A binder at this site on the EVE domain-containing protein from the DPANN group had to accommodate two kinds of chemistry at once. Lysines and arginines, with charged tips on long flexible stems, lay alongside tyrosine rings and a methionine, which offered largely nonpolar surface.

The target sequence was: MVDSYVMSIKEVYGLNLLNGKSMWEYRRRKSKINTGDKIILYATAPNKKLIGEFIVGKVLIGTPNSIWNKTKRDICYKKNEVVPYLESGNYPIAFQVSNPKKYLPEISVKNIPGFKPPMSYCRAPESLCPIKQQKLL

The starting design, a 71-residue minibinder with two helices joined by a loop, was: NRELEILERIQERLERELEAARKENAKLPKKHPLHDEPPAIDKILDKLDEVQDMMEEVERRLRRERRRRNQ

All structures and binding outcomes described here came from computation rather than experiment. Each candidate carried substitutions in the binder and was compared with its parent, the best design up to that point.

The first candidate, Glu15→Met/Leu34→Ser/Leu45→Val, was predicted to be a weaker binder. In the parent, Glu15 in helix 1 and Leu45 in helix 2 both lay against target Met119, while loop residue Leu34 nestled among target Tyr13, Glu81, Val82 and Tyr85. Shortening two leucines plausibly cost nonpolar contact, but the candidate could not be placed reliably, and no single substitution could be blamed.

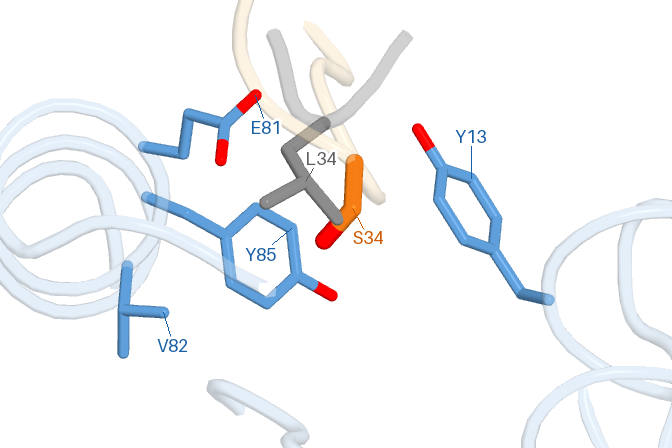
Leu34→Ser is laid onto the parent's pose beside target Tyr13, Glu81, Val82 and Tyr85, with the old side chain gray, the new one orange and target residues blue. In every panel, a dashed line is a polar contact in that particular model; a bond that most other predictions lack is treated as absent in the text.

For Glu15→Leu/Pro33→Met/Leu45→Gln, the computed verdict was detrimental. Pro33 in the binder loop had touched target Tyr13, and Leu45 had rested on target Arg29, Met119 and Ser120. A polar amide may have suited the methionine poorly, although no dependable complex emerged to support this.

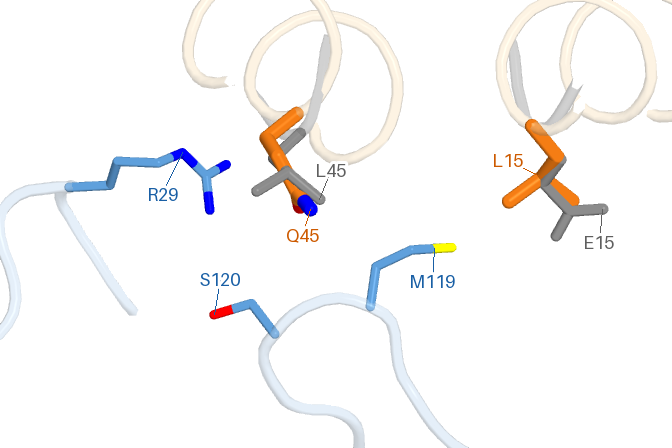
Leu45→Gln and Glu15→Leu are shown with target Arg29, Met119 and Ser120.

The model suggested that Asp42→Glu lowered affinity. Asp42, in helix 2, had lain against target Arg28 and Arg29, forming a salt bridge with the former, whereas the candidate's placement was uncertain. Since glutamate kept the charge and added only a methylene, negative charge alone was apparently not enough here.

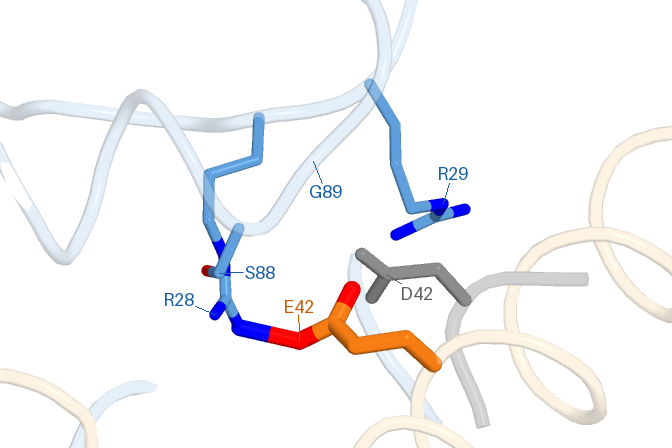
Asp42→Glu is shown with target Arg28, Arg29, Ser88 and Gly89.

Asp42→Trp left the design a weaker predicted binder. The substitution removed the charge that had paired with target Arg28, and no well-defined binding mode was found. In this parent, the indole seemingly did not make up for the loss.

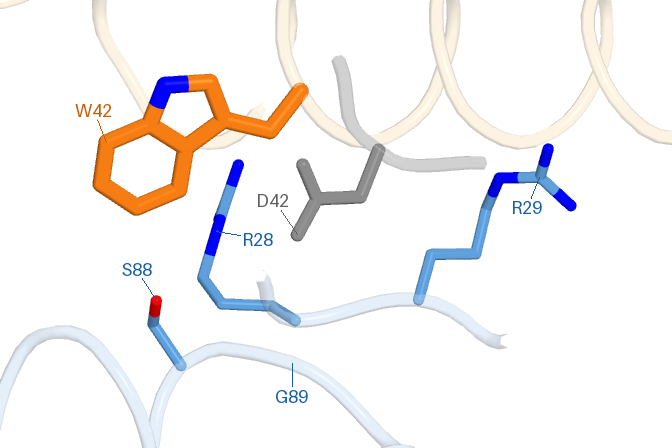
Asp42→Trp is shown with target Arg28, Arg29, Ser88 and Gly89.

His35→Tyr was computed to be inconsequential, and the parent was retained. The loop histidine had leaned on target Pro84 and Tyr85. Another aromatic ring might have served similarly, but the modelled complex was too uncertain to tell.

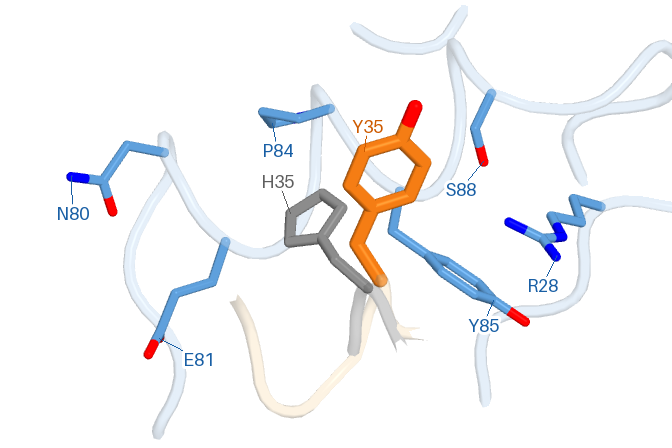
His35→Tyr is shown with target residues including Glu81, Pro84 and Tyr85.

According to the model, His32→Pro/Pro39→Arg/Leu48→Ala raised affinity, and this candidate became the parent. Loop position 32 gave up its contact with target Glu81. In helix 2, Arg39 met target Ser88 and hydrogen-bonded to its backbone, where proline had only brushed it, and Ala48 settled against target Met119, which leucine had scarcely reached. The smaller side chain may have let the helix approach more closely.

Elsewhere, binder Leu14 gained contact with target Met119 and Leu34 with target Tyr26, while the backbone of binder His35 hydrogen-bonded to target Tyr13. Binder Arg22 lost its hydrogen bond to the target Met119 backbone, and Leu45 parted from target Ser120.

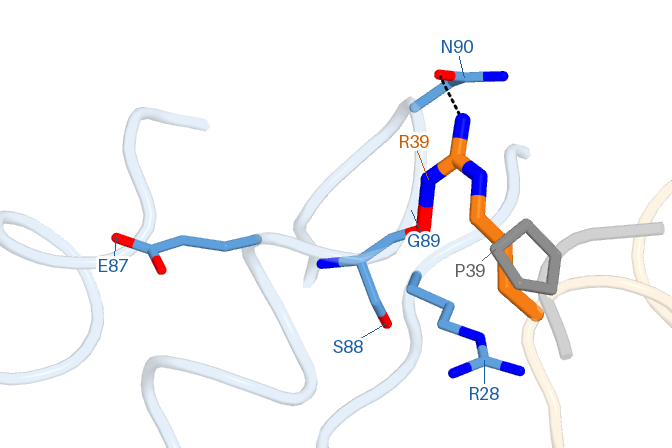
Pro39→Arg is shown with target Arg28, Glu87, Ser88, Gly89 and Asn90.

The reversion Ala48→Leu gave a far weaker predicted binder, with no reliable placement. This isolated one of the preceding substitutions and showed that the new parent depended on its alanine, probably because a methyl group fitted against target Met119 where a branched chain could not.

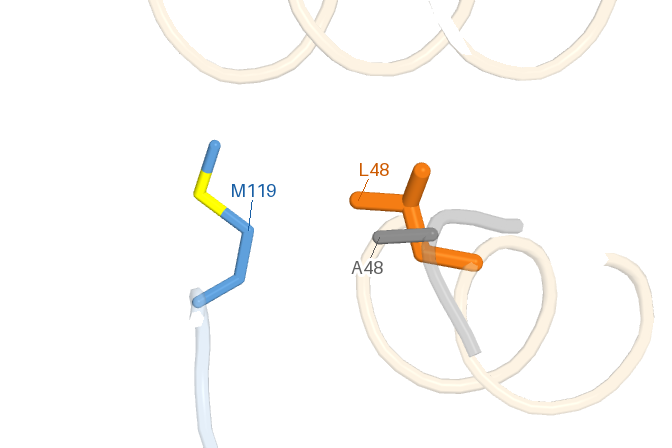
Ala48→Leu is shown with target Met119.

The computed verdict on Ala48→Met was strongly detrimental. The alanine's contact with target Met119 again gave way to an unresolved complex. Because even a flexible, unbranched chain was not accommodated, size seemed to be the obstacle.

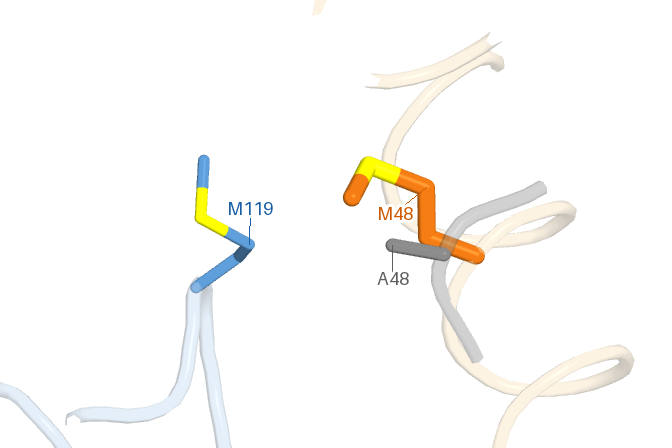
Ala48→Met is shown with target Met119.

Modelling indicated that Asp36→Ser/Ile41→Lys/Asp49→Asn left affinity far lower. Loop residue Asp36 had formed a salt bridge with target Lys10, and Asp49 in helix 2 another with target Arg29, while Ile41 had grazed target Arg28. Removing two acids and adding a base probably worsened the match to this cationic surface, although no credible geometry was obtained.

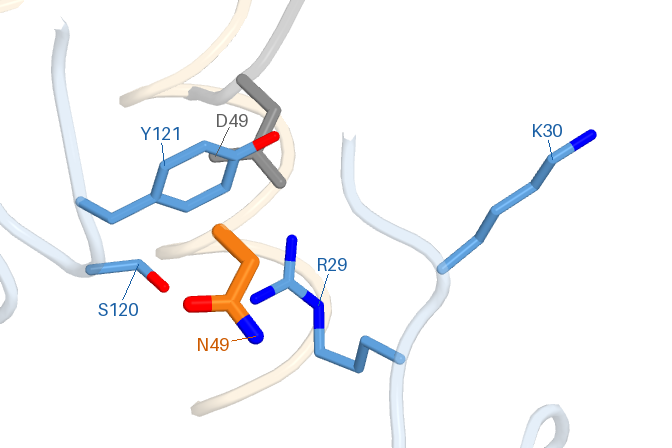
Asp49→Asn is laid onto the parent's pose beside target Arg29, Lys30, Ser120 and Tyr121.

Asp42→Trp/Asp53→Trp/Arg60→Glu, all in helix 2, produced a stronger predicted binder and was carried forward. Trp42 gave up the salt bridge but lay against target Arg28, Tyr85 and Ser88, and its backbone hydrogen-bonded to that arginine. Trp53 exchanged a salt bridge with target Lys32 for contact along target Lys30, Ser31 and Lys32. Glu60 paired with that same Lys32 and replaced a positive charge near target Arg123.

The binder also shifted. Its Asp46 now formed a salt bridge with target Arg28, and both Asp46 and Asp49 pressed against target Arg29. Binder Leu34 lost target Tyr26 and Tyr85, and His35 lost its bond to target Tyr13. Since Trp42 alone had been unfavorable in the starting design, its value apparently depended on the surrounding substitutions.

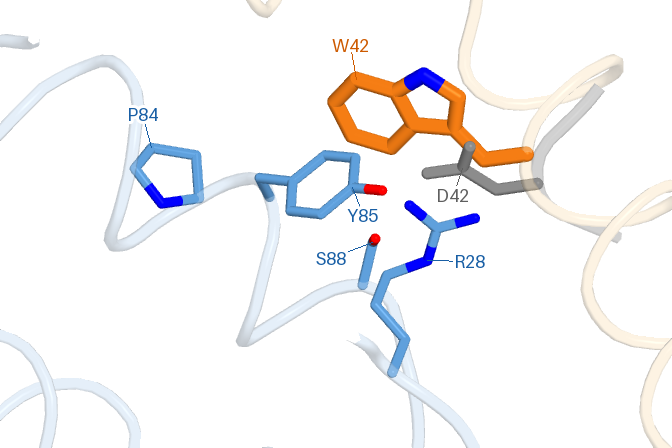
Asp42→Trp is shown with target Arg28, Pro84, Tyr85 and Ser88, with the old binder laid onto the new pose.

Leu62→Ile was computed to be strongly detrimental. Leu62, in helix 2, had made no persistent contact with the target, and the candidate could not be positioned reliably, so the contacts did not explain the result. Isoleucine's lower helix propensity was one possible cause.

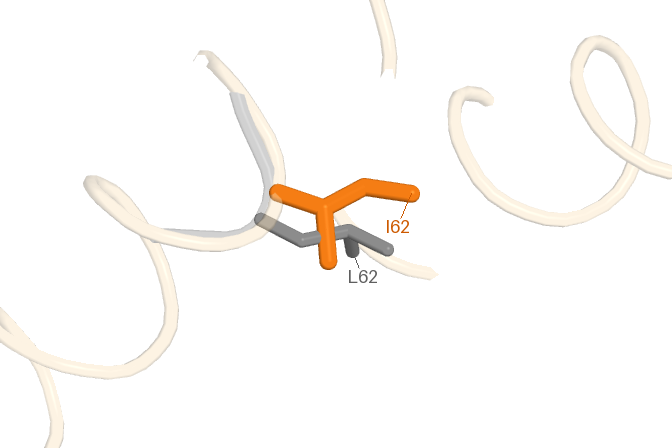
Leu62→Ile is shown with no target residue close enough to be drawn.

The model suggested that Leu14→Ile/Glu37→Trp/Trp42→Asp reduced affinity sharply. Ile14 in helix 1 still touched target Met119, and loop position 37 had no stable contact before or after. Asp42 recovered its salt bridge with target Arg28 but lacked the indole's contacts with target Tyr85 and Ser88, and binder Asp36 no longer lay against target Lys10. Loss of the indole was a plausible cause, though it was not isolated.

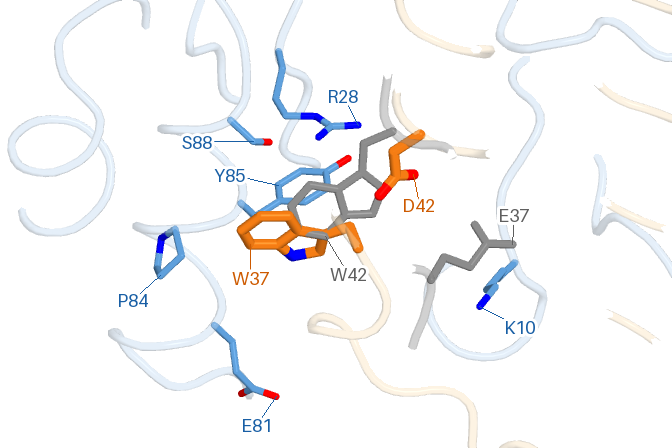
Trp42→Asp and Glu37→Trp are shown with target residues including Lys10, Arg28, Tyr85 and Ser88.

Asp36→Asn left the design an about equally good binder in the prediction, and the parent was kept. The amide stayed against target Lys10 without the salt bridge, suggesting that this loop charge contributed little.

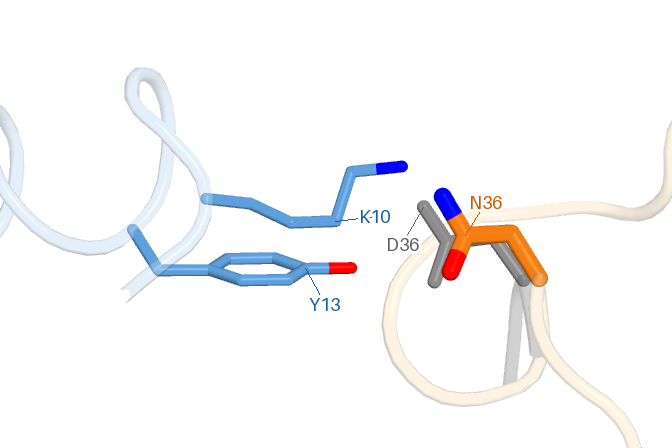
Asp36→Asn is shown with target Lys10 and Tyr13.

For Leu34→Asp/Arg39→Ile/Glu57→Leu, the computed verdict was strongly detrimental. Leu34 had sat among target Tyr13, Tyr77, Glu81 and Val82. In helix 2, Arg39 by now only skimmed target Pro84 and Ser88, while Glu57 paired with target Lys32. No trustworthy complex resulted, but placing a carboxylate in a largely nonpolar patch beside a glutamate and removing a salt bridge could both have been costly.

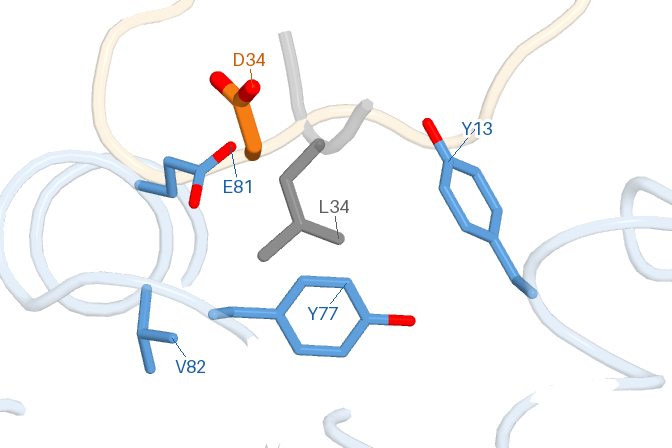
Leu34→Asp is laid onto the parent's pose beside target Tyr13, Tyr77, Glu81 and Val82.

Modelled affinity fell steeply with Pro32→Ala/Leu45→Pro/Ala48→Gly. Pro32 had made only glancing contact with target Glu81, whereas Leu45 and Ala48 had both met target Met119. Proline and glycine tend to destabilize helices and may have disrupted this stretch of helix 2, although the bound arrangement remained undetermined.

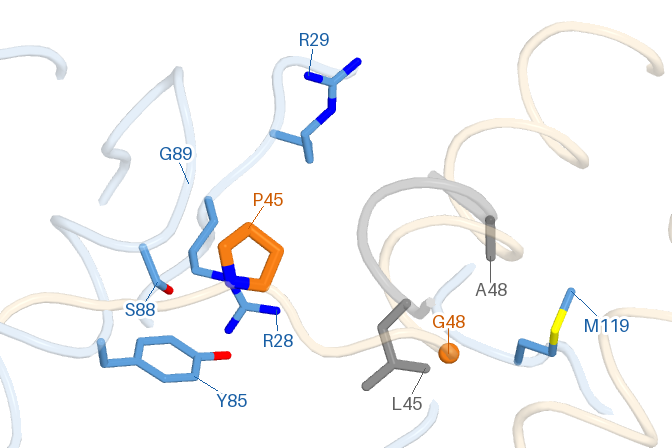
Leu45→Pro and Ala48→Gly are laid onto the parent's pose beside target residues including Arg28, Arg29 and Met119.

Pro38→Gly made the design a stronger predicted binder and was adopted. Neither residue at this loop position held a contact with the target, so the gain had no direct explanation. A more flexible backbone may have helped neighboring residues to settle.

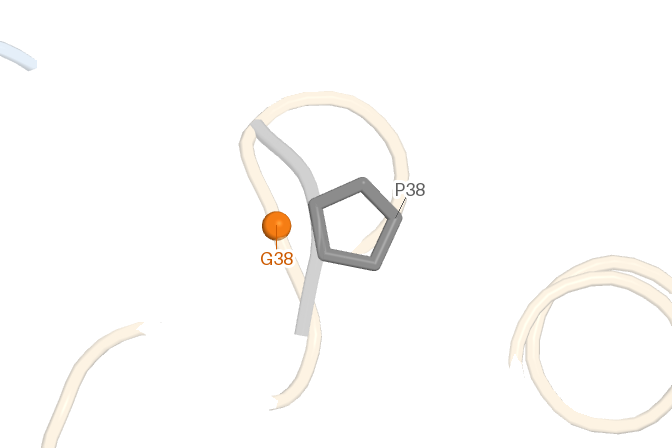
Pro38→Gly is shown with no target residue close enough to be drawn.

Glu50→Asp was computed to be beneficial, and this candidate became the parent. In helix 2, glutamate had both lain against target Arg29 and formed a salt bridge with it, while aspartate kept only the bridge. The shorter chain may have held the ion pair with less crowding or less loss of flexibility.

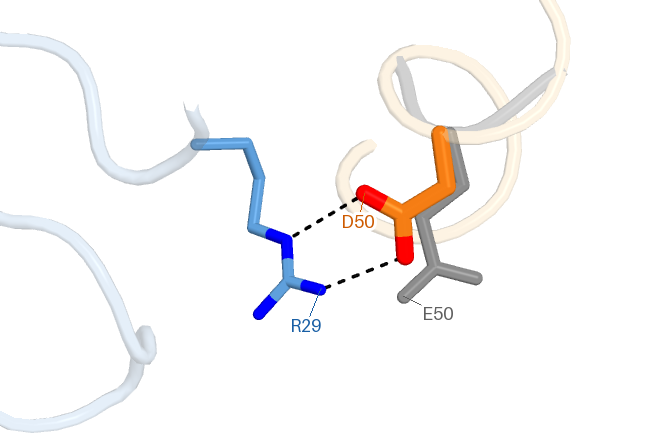
Glu50→Asp is shown with target Arg29.

The model suggested that Pro33→Tyr/Leu34→Phe/Asp49→Trp lowered affinity. In the loop, Tyr33 traded contacts with target Tyr77 and Glu81 for a hydrogen bond between its backbone and target Tyr13. Phe34 lost the equivalent bond but additionally reached target Tyr26 and Tyr85. In helix 2, Trp49 spread across target Arg27, Arg29, Ser31, Ile33, Ser120 and Tyr121, and hydrogen-bonded to the backbone of target Lys30 instead of to Ser120.

Binder Glu56 gained target Tyr121, while binder His35 left target Glu81 and Pro84 for Tyr85. The broader contact may have been outweighed by the rearranged loop or by the loss of an acid beside target Arg29.

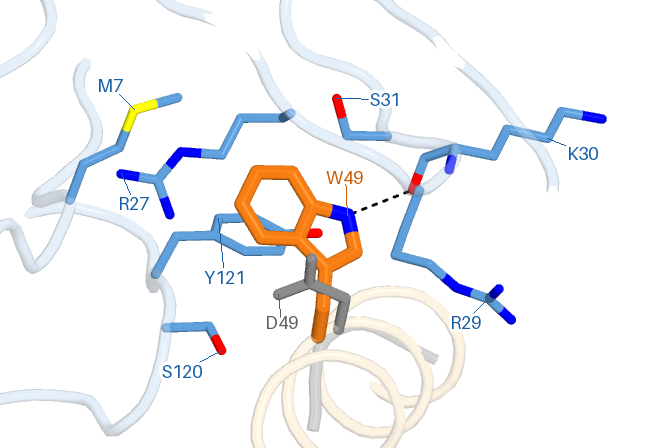
Asp49→Trp is shown with target residues including Arg27, Arg29, Lys30, Ser120 and Tyr121.

The best design was therefore the Glu50→Asp candidate, which also carried His32→Pro/Pro38→Gly/Pro39→Arg/Asp42→Trp/Leu48→Ala/Asp53→Trp/Arg60→Glu. It was predicted to bind far better than the starting design, and its interface was modelled with confidence.

Its sequence was: NRELEILERIQERLERELEAARKENAKLPKKPPLHDEGRAIWKILDKADDVQWMMEEVEERLRRERRRRNQ

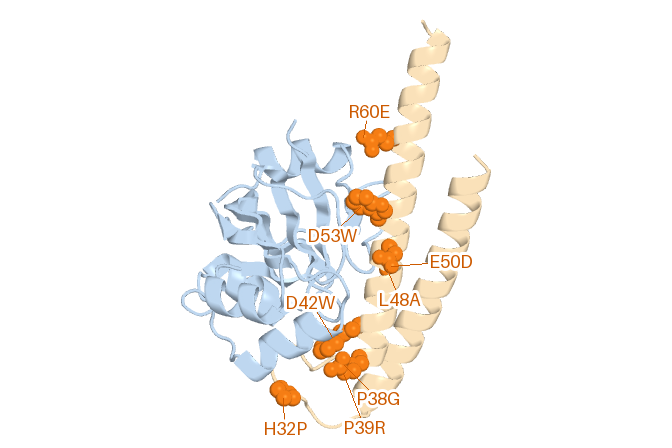
The final complex is shown with the target pale blue, the binder pale orange and side chains that differ from the start as orange spheres.

Overall, the predictions favored nonpolar anchors bordered by acids. Binder Leu14, Glu15, Leu18, Leu45 and Ala48 gathered around target Met119, with alanine clearly preferred to larger residues at position 48. Binder Leu34 occupied the patch formed by target Tyr13, Tyr77, Glu81 and Val82, in a loop that fared better with glycine than proline at position 38. Binder Trp42 covered target Arg28, Tyr85 and Ser88, and Trp53 covered target Lys30 to Lys32, though these tryptophans were favored only as part of a combination. Along helix 2, Asp46 paired with target Arg28, the short Asp50 with target Arg29, Glu56 with target Arg123, and Glu57 and Glu60 with target Lys32. The charge at binder position 36 appeared dispensable.

The predictions disfavored bulk at binder position 48 and isoleucine at 62. On the less specific evidence of combined substitutions, they also argued against polar residues at 34, helix breakers facing target Met119, removing several acids at once, and adding large aromatics across 33, 34 and 49, even where these enlarged the contact.